# Swapping residues in an antibody Fv against Veg protein

The target is Veg protein from Bacillota: MGDNNILKQIKSDLDSFVGQEVKLKANQGRRKIIERQGVLESTYPKVFVVKVEGNQTPRRMSYSYADVLTETVEIEIKKNQMKIGCITV

The starting Fv, numbered sequentially along each chain: VH: QVQLVQSGAEVKKPGASVKVSCKGSGYTLTNPFLHWVRQAPGQRLEWIGEIILNVGAAKYNQKFKGRVTLTVDISASTAYMELSSLRSEDTAVYYCAREMILEYGDAIAIWGQGTLVTVSS VL: DVVMTQSPLSLPVTPGEPASISCRSSQSLDDGFFPSYLNWYLQKPGQSPQLLIYGASNRASGVPDRFSGSGSGTDFTLKISRVEAEDVGVYYCMQDRYFPLTFGQGTKVEIK

The predicted pose of the binder on its target:
């Protein structure tokens, strides 16, 4: 119940930034963090898609809203430096 | 080499449904985005929607909202497009098409052979 | 929906001569970060579409270098430096910046 509302809020926040340039930080395992830049391409009911800069080429990547909640991926809107899914006390 | 093999041609009556299959073979180096596109006789190509194969999430062209359903059976490496409430205007060749990881980005590059769906009264 | 407009719609050519196809979009296909979201396909008679150009100017694998793409924003061009008999078919531009993905009307290239 509460987690489902938080996931819907993450989606709603991302909906408003479709088309915006973003920064992604993703945990690659073994405490390896990879930071990439990209564009928030679209949202789906349970996942969103980012076109990210790869080593040599851009790639379409999908992440779940749960990945944002668990901080498996961090997504920040580049224009205003807003981190999506941050909960303040 | 990645190949997409589609189910055979279908003849349907108005109001029926059709389910077209698209079986992939090859490898896992492609990205997971699969698209469906149709082409009515003498008309331009028209995008129906896409499905993210590893998640099952789909996005649809609103022209088809409520009539099209995209699904995937990951264990069979097969995607499906079901179109319901068929009309004569739905007579077309239906393609599945997959994005490939290319040297300078991803693009739709691998197309199935097409499936002719004929809707006649 | 983004409207894609091709010109000409019919292009009879003499083998060995150049050909040029224009594609205009109703909205910019540039996001300021990645290559333009414009692709070109060739559909030969009786065949599925095949990718020629992606990202406005990048040739797909196996595509001869007589094919080149250019443009940005809303105006794009496909050029064939010397048309061969095997180049006949219908050429489509397609945009993949906005959903739904949309195609141009097609340009039928045929030998004169």
């Amino acid at each position: 119940m509460g987690d489902n509302n938080i996931l819907k809020q993450i989606k709603s926040d991302l909906d408003s930034f479709v088309g915006q340039e973003v920064k992604l930080k993703a945990n690659q395992g073994r405490r390896k963090i990879i930071e990439r830049q990209g564009v928030l391409e679209s949202t789906y009911p349970k996942v969103f898609v980012v076109k990210v800069e790869g080593n040599q080429t851009p790639r379409r990547m999908s992440y779940s809203y749960a990945d944002v909640l668990t901080e498996t991926v961090e997504i920040e809107i580049k224009k205003n430096q807003m981190k999506i899914g941050c909960i303040t006390v | 080499q990645v190949q997409l093999v589609q189910s055979g041609a279908e003849v349907k009556k108005p109001g029926a449904s059709v389910k077209v299959s698209c079986k992939g073979s090859g490898y896992t180096l492609t990205n997971p985005f699969l698209h469906w596109v149709r082409q009515a006789p003498g008309q331009r190509l028209e995008w129906i929607g896409e499905i993210i194969l590893n998640v099952g999430a789909a996005k649809y062209n609103q022209k088809f909202k409520g009539r099209v359903t995209l699904t995937v059976d990951i264990s069979a490496s097969t995607a499906y497009m079901e179109l319901s409430s068929l009309r004569s205007e739905d007579t077309a060749v239906y393609y599945c098409a997959r994005e490939m990881i290319l040297e300078y980005g991803d693009a739709i590059a691998i197309w199935g052979q097409g499936t002719l769906v004929t809707v006649s009264s | 929906d983004v409207v894609m407009t091709q010109s000409p719609l019919s292009l009879p050519v003499t083998p060995g001569e150049p050909a040029s196809i224009s594609c205009r979009s109703s909205q910019s296909l540039d996001d300021g970060f990645f290559p333009s979201y414009l692709n070109w396909y060739l559909q030969k008679p009786g065949q599925s579409p095949q990718l020629l150009i992606y990202g406005a100017s990048n040739r797909a694998s196996g595509v001869p270098d007589r094919f080149s793409g250019s443009g940005s924003g809303t105006d794009f061009t496909l050029k064939i430096s010397r048309v061969e008999a095997e180049d006949v078919g219908v050429y489509y531009c397609m945009q993949d910046r906005y959903f739904p993905l949309t195609f141009g009307q097609g340009t039928k290239v045929e030998i004169k």

Every structure and every effect on binding described here is a computed prediction, not a measurement.

## Step 1: H:F33Q

Answer with up, down, or flat: how does H:F33Q affect predicted binding?

Prediction: Down, sharply. H:F33, in CDR-H1, rests against V49 and R60 (H: and L: mark the binder's heavy and light chains; target residues have no prefix). With glutamine, the Fv has no reliable placement. The ring probably covers the valine and the arginine's stem in a way a flexible amide cannot. The starting design remains the incumbent, the best so far.

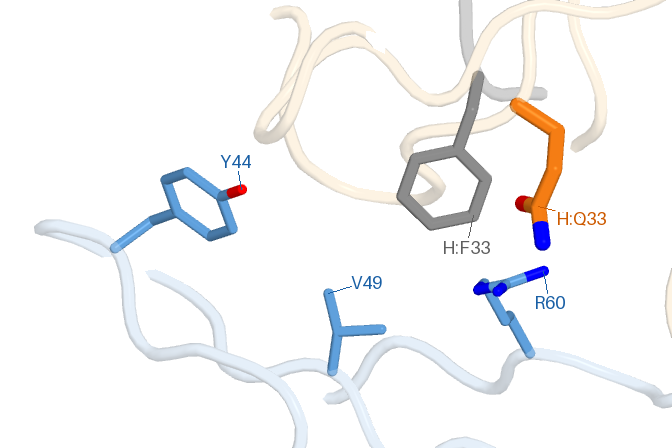
H:F33Q near Y44, V49 and R60, with the old side chain gray, the new one orange and target residues blue. Dashes in these pictures mark polar contacts in a single prediction; the discussion ignores those that don't recur across predictions.

## Step 2: L:L101Y

How does L:L101Y look for predicted binding?

Prediction: Unremarkable, with binding about unchanged. The CDR-L3 leucine has no steady contact, and the longer tyrosine only grazes E41 and R60. Elsewhere, H:V55 settles against V47. These additions seem too light to matter, and the incumbent stays.

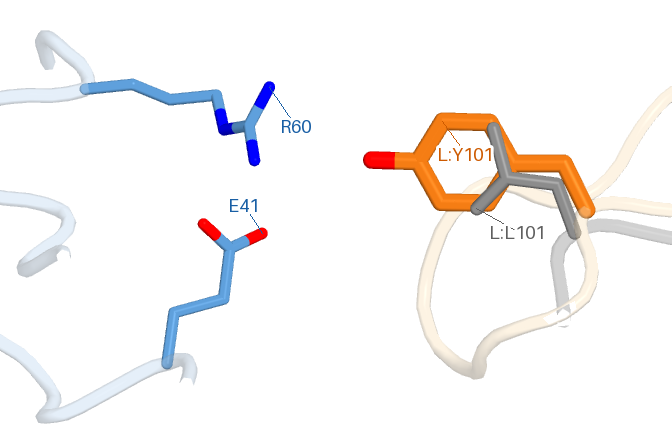
L:L101Y beside target residues E41 and R60.

## Step 3: H:D106A and L:F33Y

Up, down, or flat: modelled binding after H:D106A with L:F33Y?

Prediction: Down. H:D106, in CDR-H3, forms a salt bridge with R59 and a hydrogen bond to the R60 backbone. L:F33, in CDR-L1, lies across E21, Q37, G38 and V39. Alanine removes the carboxylate, while tyrosine adds a hydroxyl to a packed ring. Either could be responsible, and the variant's pose is too uncertain to say. Neither is kept.

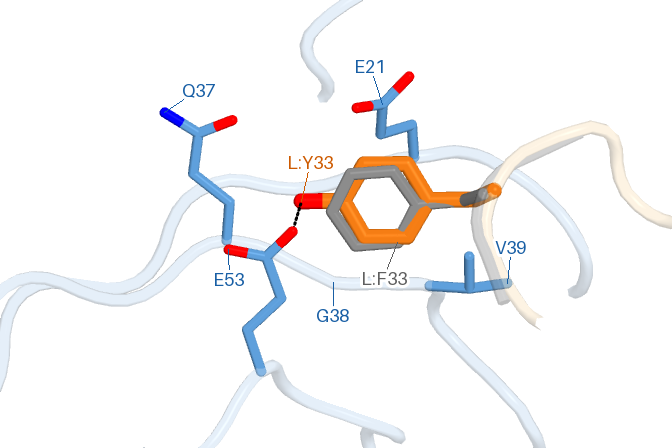
L:F33Y with E21, Q37, G38, V39 and E53.

## Step 4: L:D31M and L:L101Y

Does the variant with L:D31M and L:L101Y lose predicted affinity?

Prediction: No, it gains affinity. In CDR-L1, aspartate only brushes V39, whereas methionine lies against G19, V39 and E41. L:Y37 gains a hydrogen bond to E41, L:F33 leaves V39, and L:Y101 just reaches R60.

Since L:L101Y alone changes little, methionine is the likelier cause, though the two may cooperate. It plausibly adds nonpolar packing while removing a negative charge near E41. Both swaps enter the incumbent.

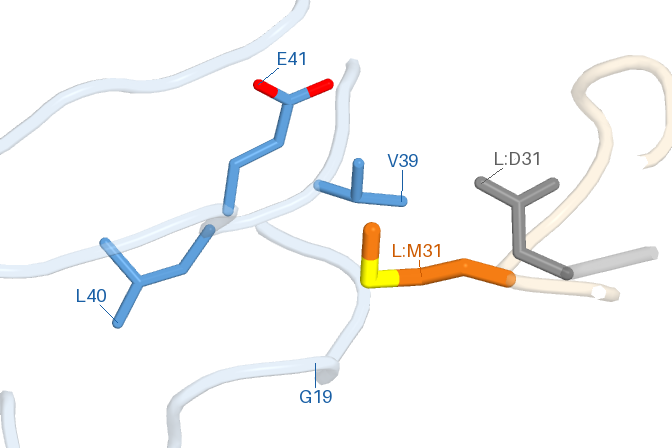
L:D31M with G19, V39, L40 and E41.

## Step 5: L:M31Q

Is L:M31Q predicted to strengthen or weaken binding?

Prediction: Weaken it. Glutamine keeps the V39 contact and hydrogen-bonds to the G19 backbone, but gives up packing against E41. The bond from L:Y37 to E41 also goes, L:F33 loses E21, and L:F34 loses G38. The new polar contact apparently cannot repay a looser loop, so methionine stays.

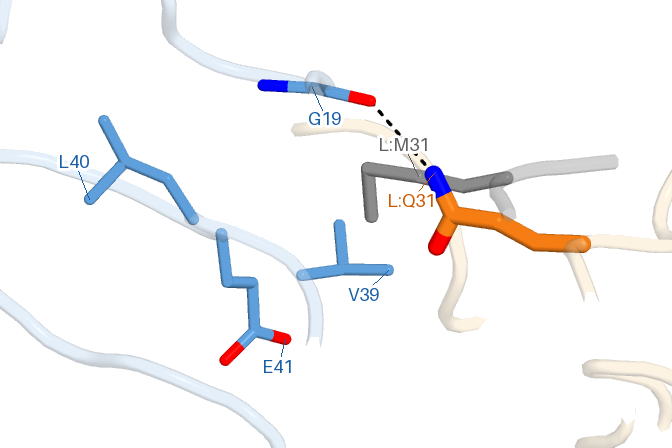
L:M31Q beside G19, V39, L40 and E41.

## Step 6: H:F33E and H:V55T

Is computed binding preserved, improved, or reduced following H:F33E with H:V55T?

Prediction: Greatly reduced. No dependable pose emerges. Glutamate replaces the ring covering V49 and R60, while threonine replaces a CDR-H2 valine that only skims V47. Step 1 makes the lost ring the main suspect, even with an acid that might pair with R60, but the swaps are not separated here. Both are dropped.

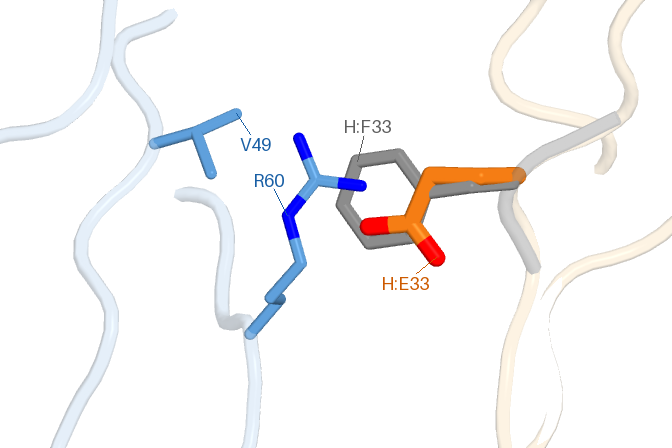
H:F33E laid onto the earlier design's pose, near V49 and R60.

## Step 7: H:F33I and H:A58L

Answer with up, down, or flat: how do H:F33I and H:A58L together affect predicted binding?

Prediction: Down, by a wide margin. Isoleucine is nonpolar but lacks the flat face that H:F33 offers V49 and R60. Leucine adds bulk in CDR-H2, where H:A58 scarcely meets Y44. The complex cannot be modelled with confidence, and either change of shape could be the reason. The incumbent holds.

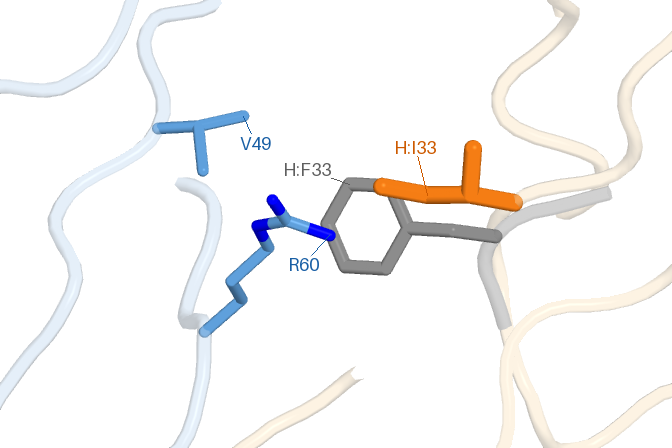
H:F33I with target residues V49 and R60.

## Step 8: L:M31N and L:Y37R

How does L:M31N with L:Y37R look for modelled binding?

Prediction: Very poor; binding deteriorates severely. In the incumbent, L:M31 covers G19, V39 and E41, while L:Y37 hydrogen-bonds to E41 and leans on both E41 and K51. The variant has no trustworthy pose. Asparagine may be too short and polar, and arginine may be repelled by K51, but their shares are unknown. Neither carries forward.

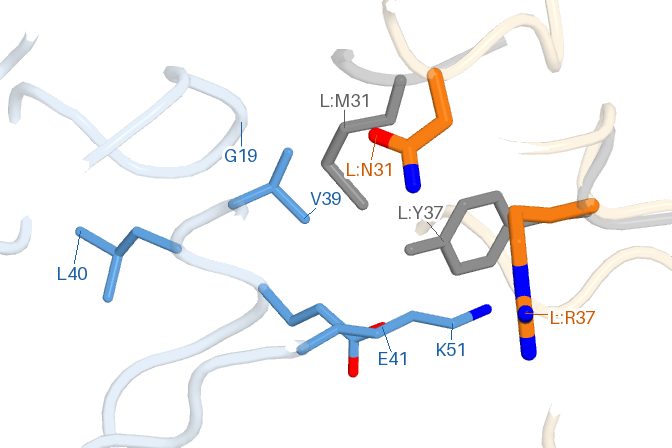
L:Y37R and L:M31N laid onto the earlier design's pose, near G19, V39, E41 and K51.

## Step 9: H:G105F and H:D106T

Up, down, or flat: predicted binding after H:G105F with H:D106T?

Prediction: Far down. In this incumbent, H:G105 only grazes T57 and P58, and H:D106 now sits loosely by P58, R59 and R60. The variant's placement is unresolved. A ring in place of glycine could crowd or strain CDR-H3, and threonine removes a negative charge beside the arginines. Either may contribute, and both are discarded.

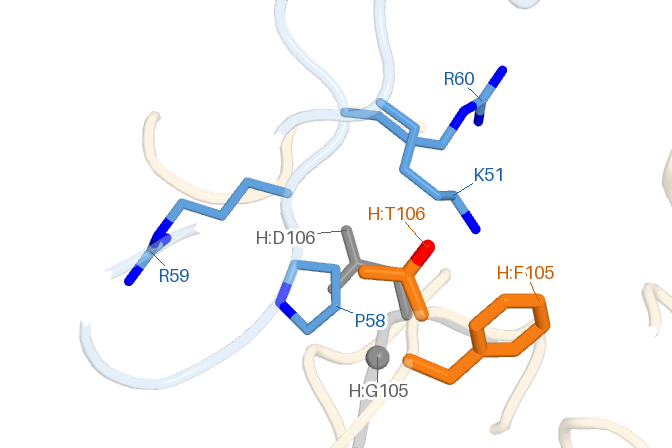
H:D106T and H:G105F with K51, P58, R59 and R60.

## Step 10: H:D106E

Does the H:D106E variant lose computed affinity for the target?

Prediction: No, it gains affinity. Where aspartate makes only glancing contact, glutamate lies along R59 and R60, forms a salt bridge with R59 and hydrogen-bonds to the R60 backbone. The backbones of H:L102 and H:G105 also gain hydrogen bonds to T57. An extra methylene seems to bring the same charge within comfortable reach. This becomes the incumbent.

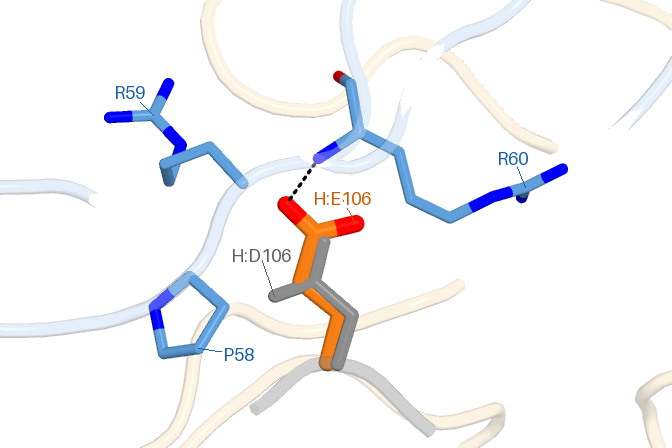
H:D106E beside P58, R59 and R60.

## Step 11: L:F34L

Is L:F34L predicted to strengthen or weaken binding?

Prediction: Weaken it greatly. This CDR-L1 phenylalanine spans G38, V39, K51, V52 and P58, while leucine reaches only V39 and K51. CDR-H3 suffers too: H:L102 and H:G105 lose their bonds to T57, and H:E106 loses its salt bridge. The broad ring may therefore help seat both loops. Phenylalanine stays.

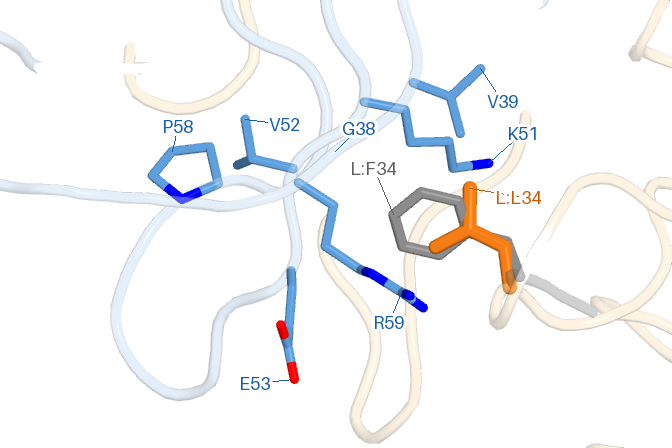
L:F34L among target residues including G38, V39, K51, V52 and P58.

## Step 12: H:M100A

Is predicted binding preserved, improved, or reduced following H:M100A?

Prediction: Improved. Neither side chain at this CDR-H3 position has a steady hold on the target, and the only contact change is that L:Y37 leaves K51. The contacts do not explain the gain, though a smaller residue might let the loop settle more easily. Alanine joins the incumbent.

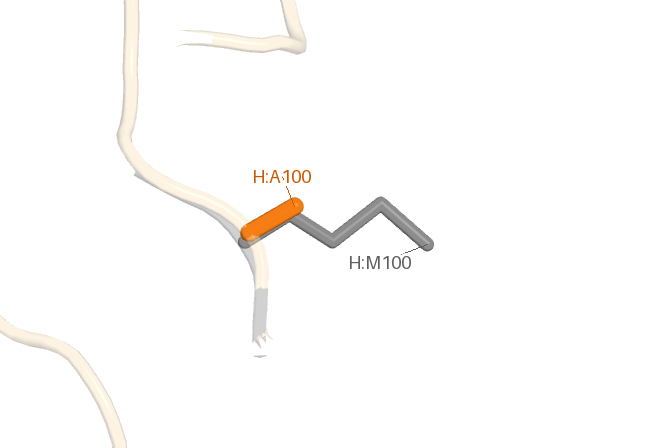
H:M100A, with no target residue close enough to be drawn.

## Step 13: H:Y104K

Answer with up, down, or flat: how does H:Y104K affect modelled binding?

Prediction: Flat. Tyrosine and lysine both merely brush T57 and P58, and L:M31 slips off E41 at no evident cost. That such different residues fare alike suggests this CDR-H3 side chain contributes little. The incumbent keeps tyrosine.

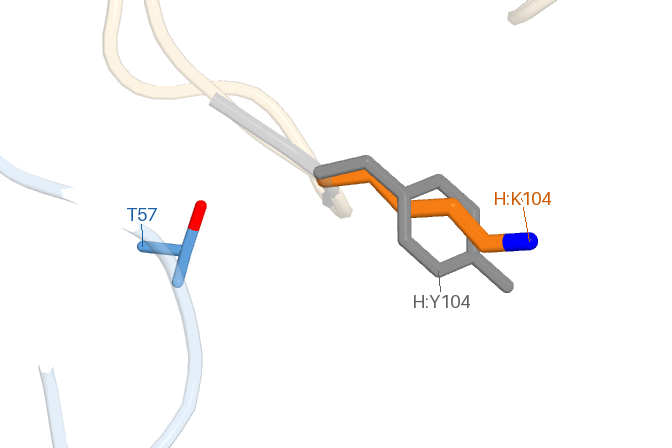
H:Y104K beside target residue T57.

## Step 14: H:N31S

How does H:N31S look for predicted binding?

Prediction: Promising: binding improves. The CDR-H1 asparagine just reaches R59, while the smaller serine has no lasting contact. The backbone of H:T30 also loses a hydrogen bond to R59, so the contacts leave the improvement unexplained. Serine is carried into the incumbent.

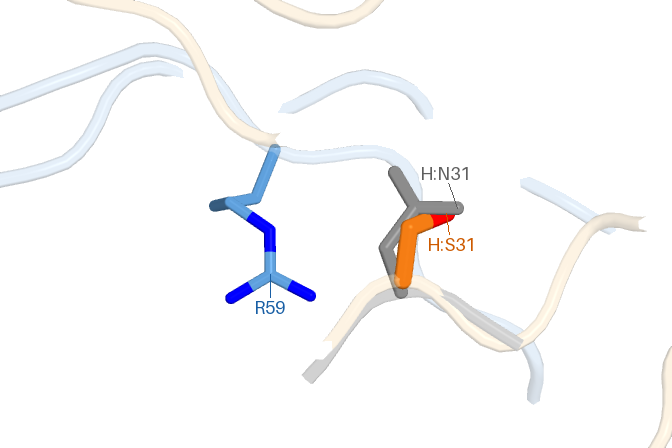
H:N31S near target residue R59.

## Step 15: H:E50V

Up, down, or flat: computed binding after H:E50V?

Prediction: Steeply down. H:E50, in CDR-H2, hydrogen-bonds to Y44 and forms a salt bridge with R60. Valine can do neither and simply rests against Y44. In addition, H:E99 loses its packing against R60, H:I101 leaves R59, and H:E106 loses its salt bridge. The glutamate appears to anchor a wider network around the arginines, and it stays.

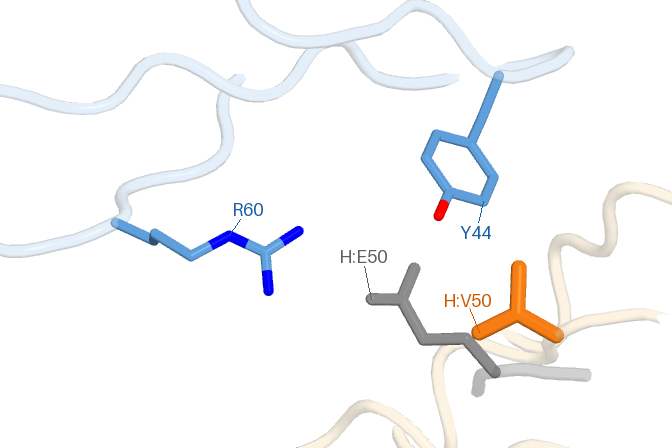
H:E50V with Y44 and R60.

## Step 16: H:E106D

Does the H:E106D variant lose predicted affinity?

Prediction: Yes, affinity falls. Aspartate still touches R60, but lacks glutamate's packing and salt bridge with R59 and its bond to the R60 backbone. The H:E103 backbone also loses a hydrogen bond to T57. Because the charge is unchanged, this reversal supports reach as the explanation for step 10. Glutamate is retained.

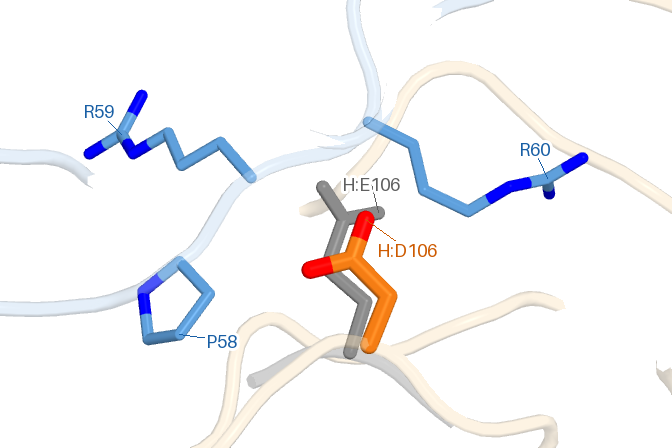
H:E106D beside P58, R59 and R60.

## Step 17: H:F33I

Is H:F33I on its own predicted to strengthen or weaken binding?

Prediction: Weaken it severely. Without the ring against V49 and R60, the Fv again finds no convincing placement. This swap is thus enough for a large loss without H:A58L, its partner in step 7. Since glutamine also fares badly, the site seems to need a broad, flat face as well as nonpolar character. The incumbent stands.

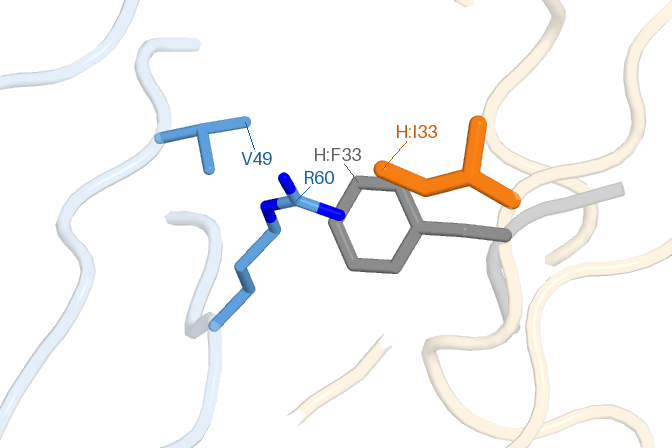
H:F33I near V49 and R60.

## The resulting design

The best design overall carries H:N31S, H:M100A, H:D106E, L:D31M and L:L101Y. It is predicted to bind far better than the start, and its interface is modelled with confidence.

Its sequence: VH: QVQLVQSGAEVKKPGASVKVSCKGSGYTLTSPFLHWVRQAPGQRLEWIGEIILNVGAAKYNQKFKGRVTLTVDISASTAYMELSSLRSEDTAVYYCAREAILEYGEAIAIWGQGTLVTVSS VL: DVVMTQSPLSLPVTPGEPASISCRSSQSLDMGFFPSYLNWYLQKPGQSPQLLIYGASNRASGVPDRFSGSGSGTDFTLKISRVEAEDVGVYYCMQDRYFPYTFGQGTKVEIK

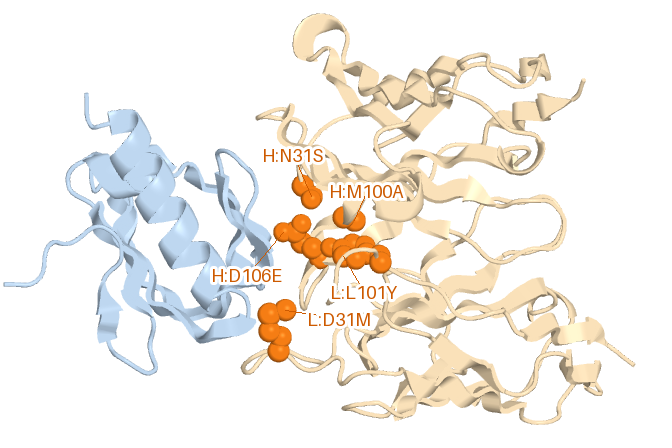
The whole final complex, with the target pale blue, the binder pale orange and side chains that differ from the start as orange spheres.

## What Veg wants from a binder

Around R59 and R60, the predictions favor acids that reach their partners: H:E50 linking Y44 and R60, and glutamate over aspartate at H:106. Beside them, they favor phenylalanine at H:33, covering V49 and R60. H:E99 also pairs with R60, CDR-H2 residues H:I52, H:A57 and H:K59 gather around Y44, and the CDR-H3 backbone bonds to T57, though no swap isolates these contributions.

Along the strand containing G38, V39 and E41, the predictions favor generous packing from CDR-L1: phenylalanine at L:34 and methionine over aspartate or glutamine at L:31. L:F33 and L:Y37 also sit on this surface, but are changed only in paired swaps.

Smaller residues are favored at H:31 and H:100, for reasons the contacts do not reveal. The predictions argue against trading the rings at H:33 or L:34 for aliphatic side chains, removing the acid at H:50, or shortening the one at H:106.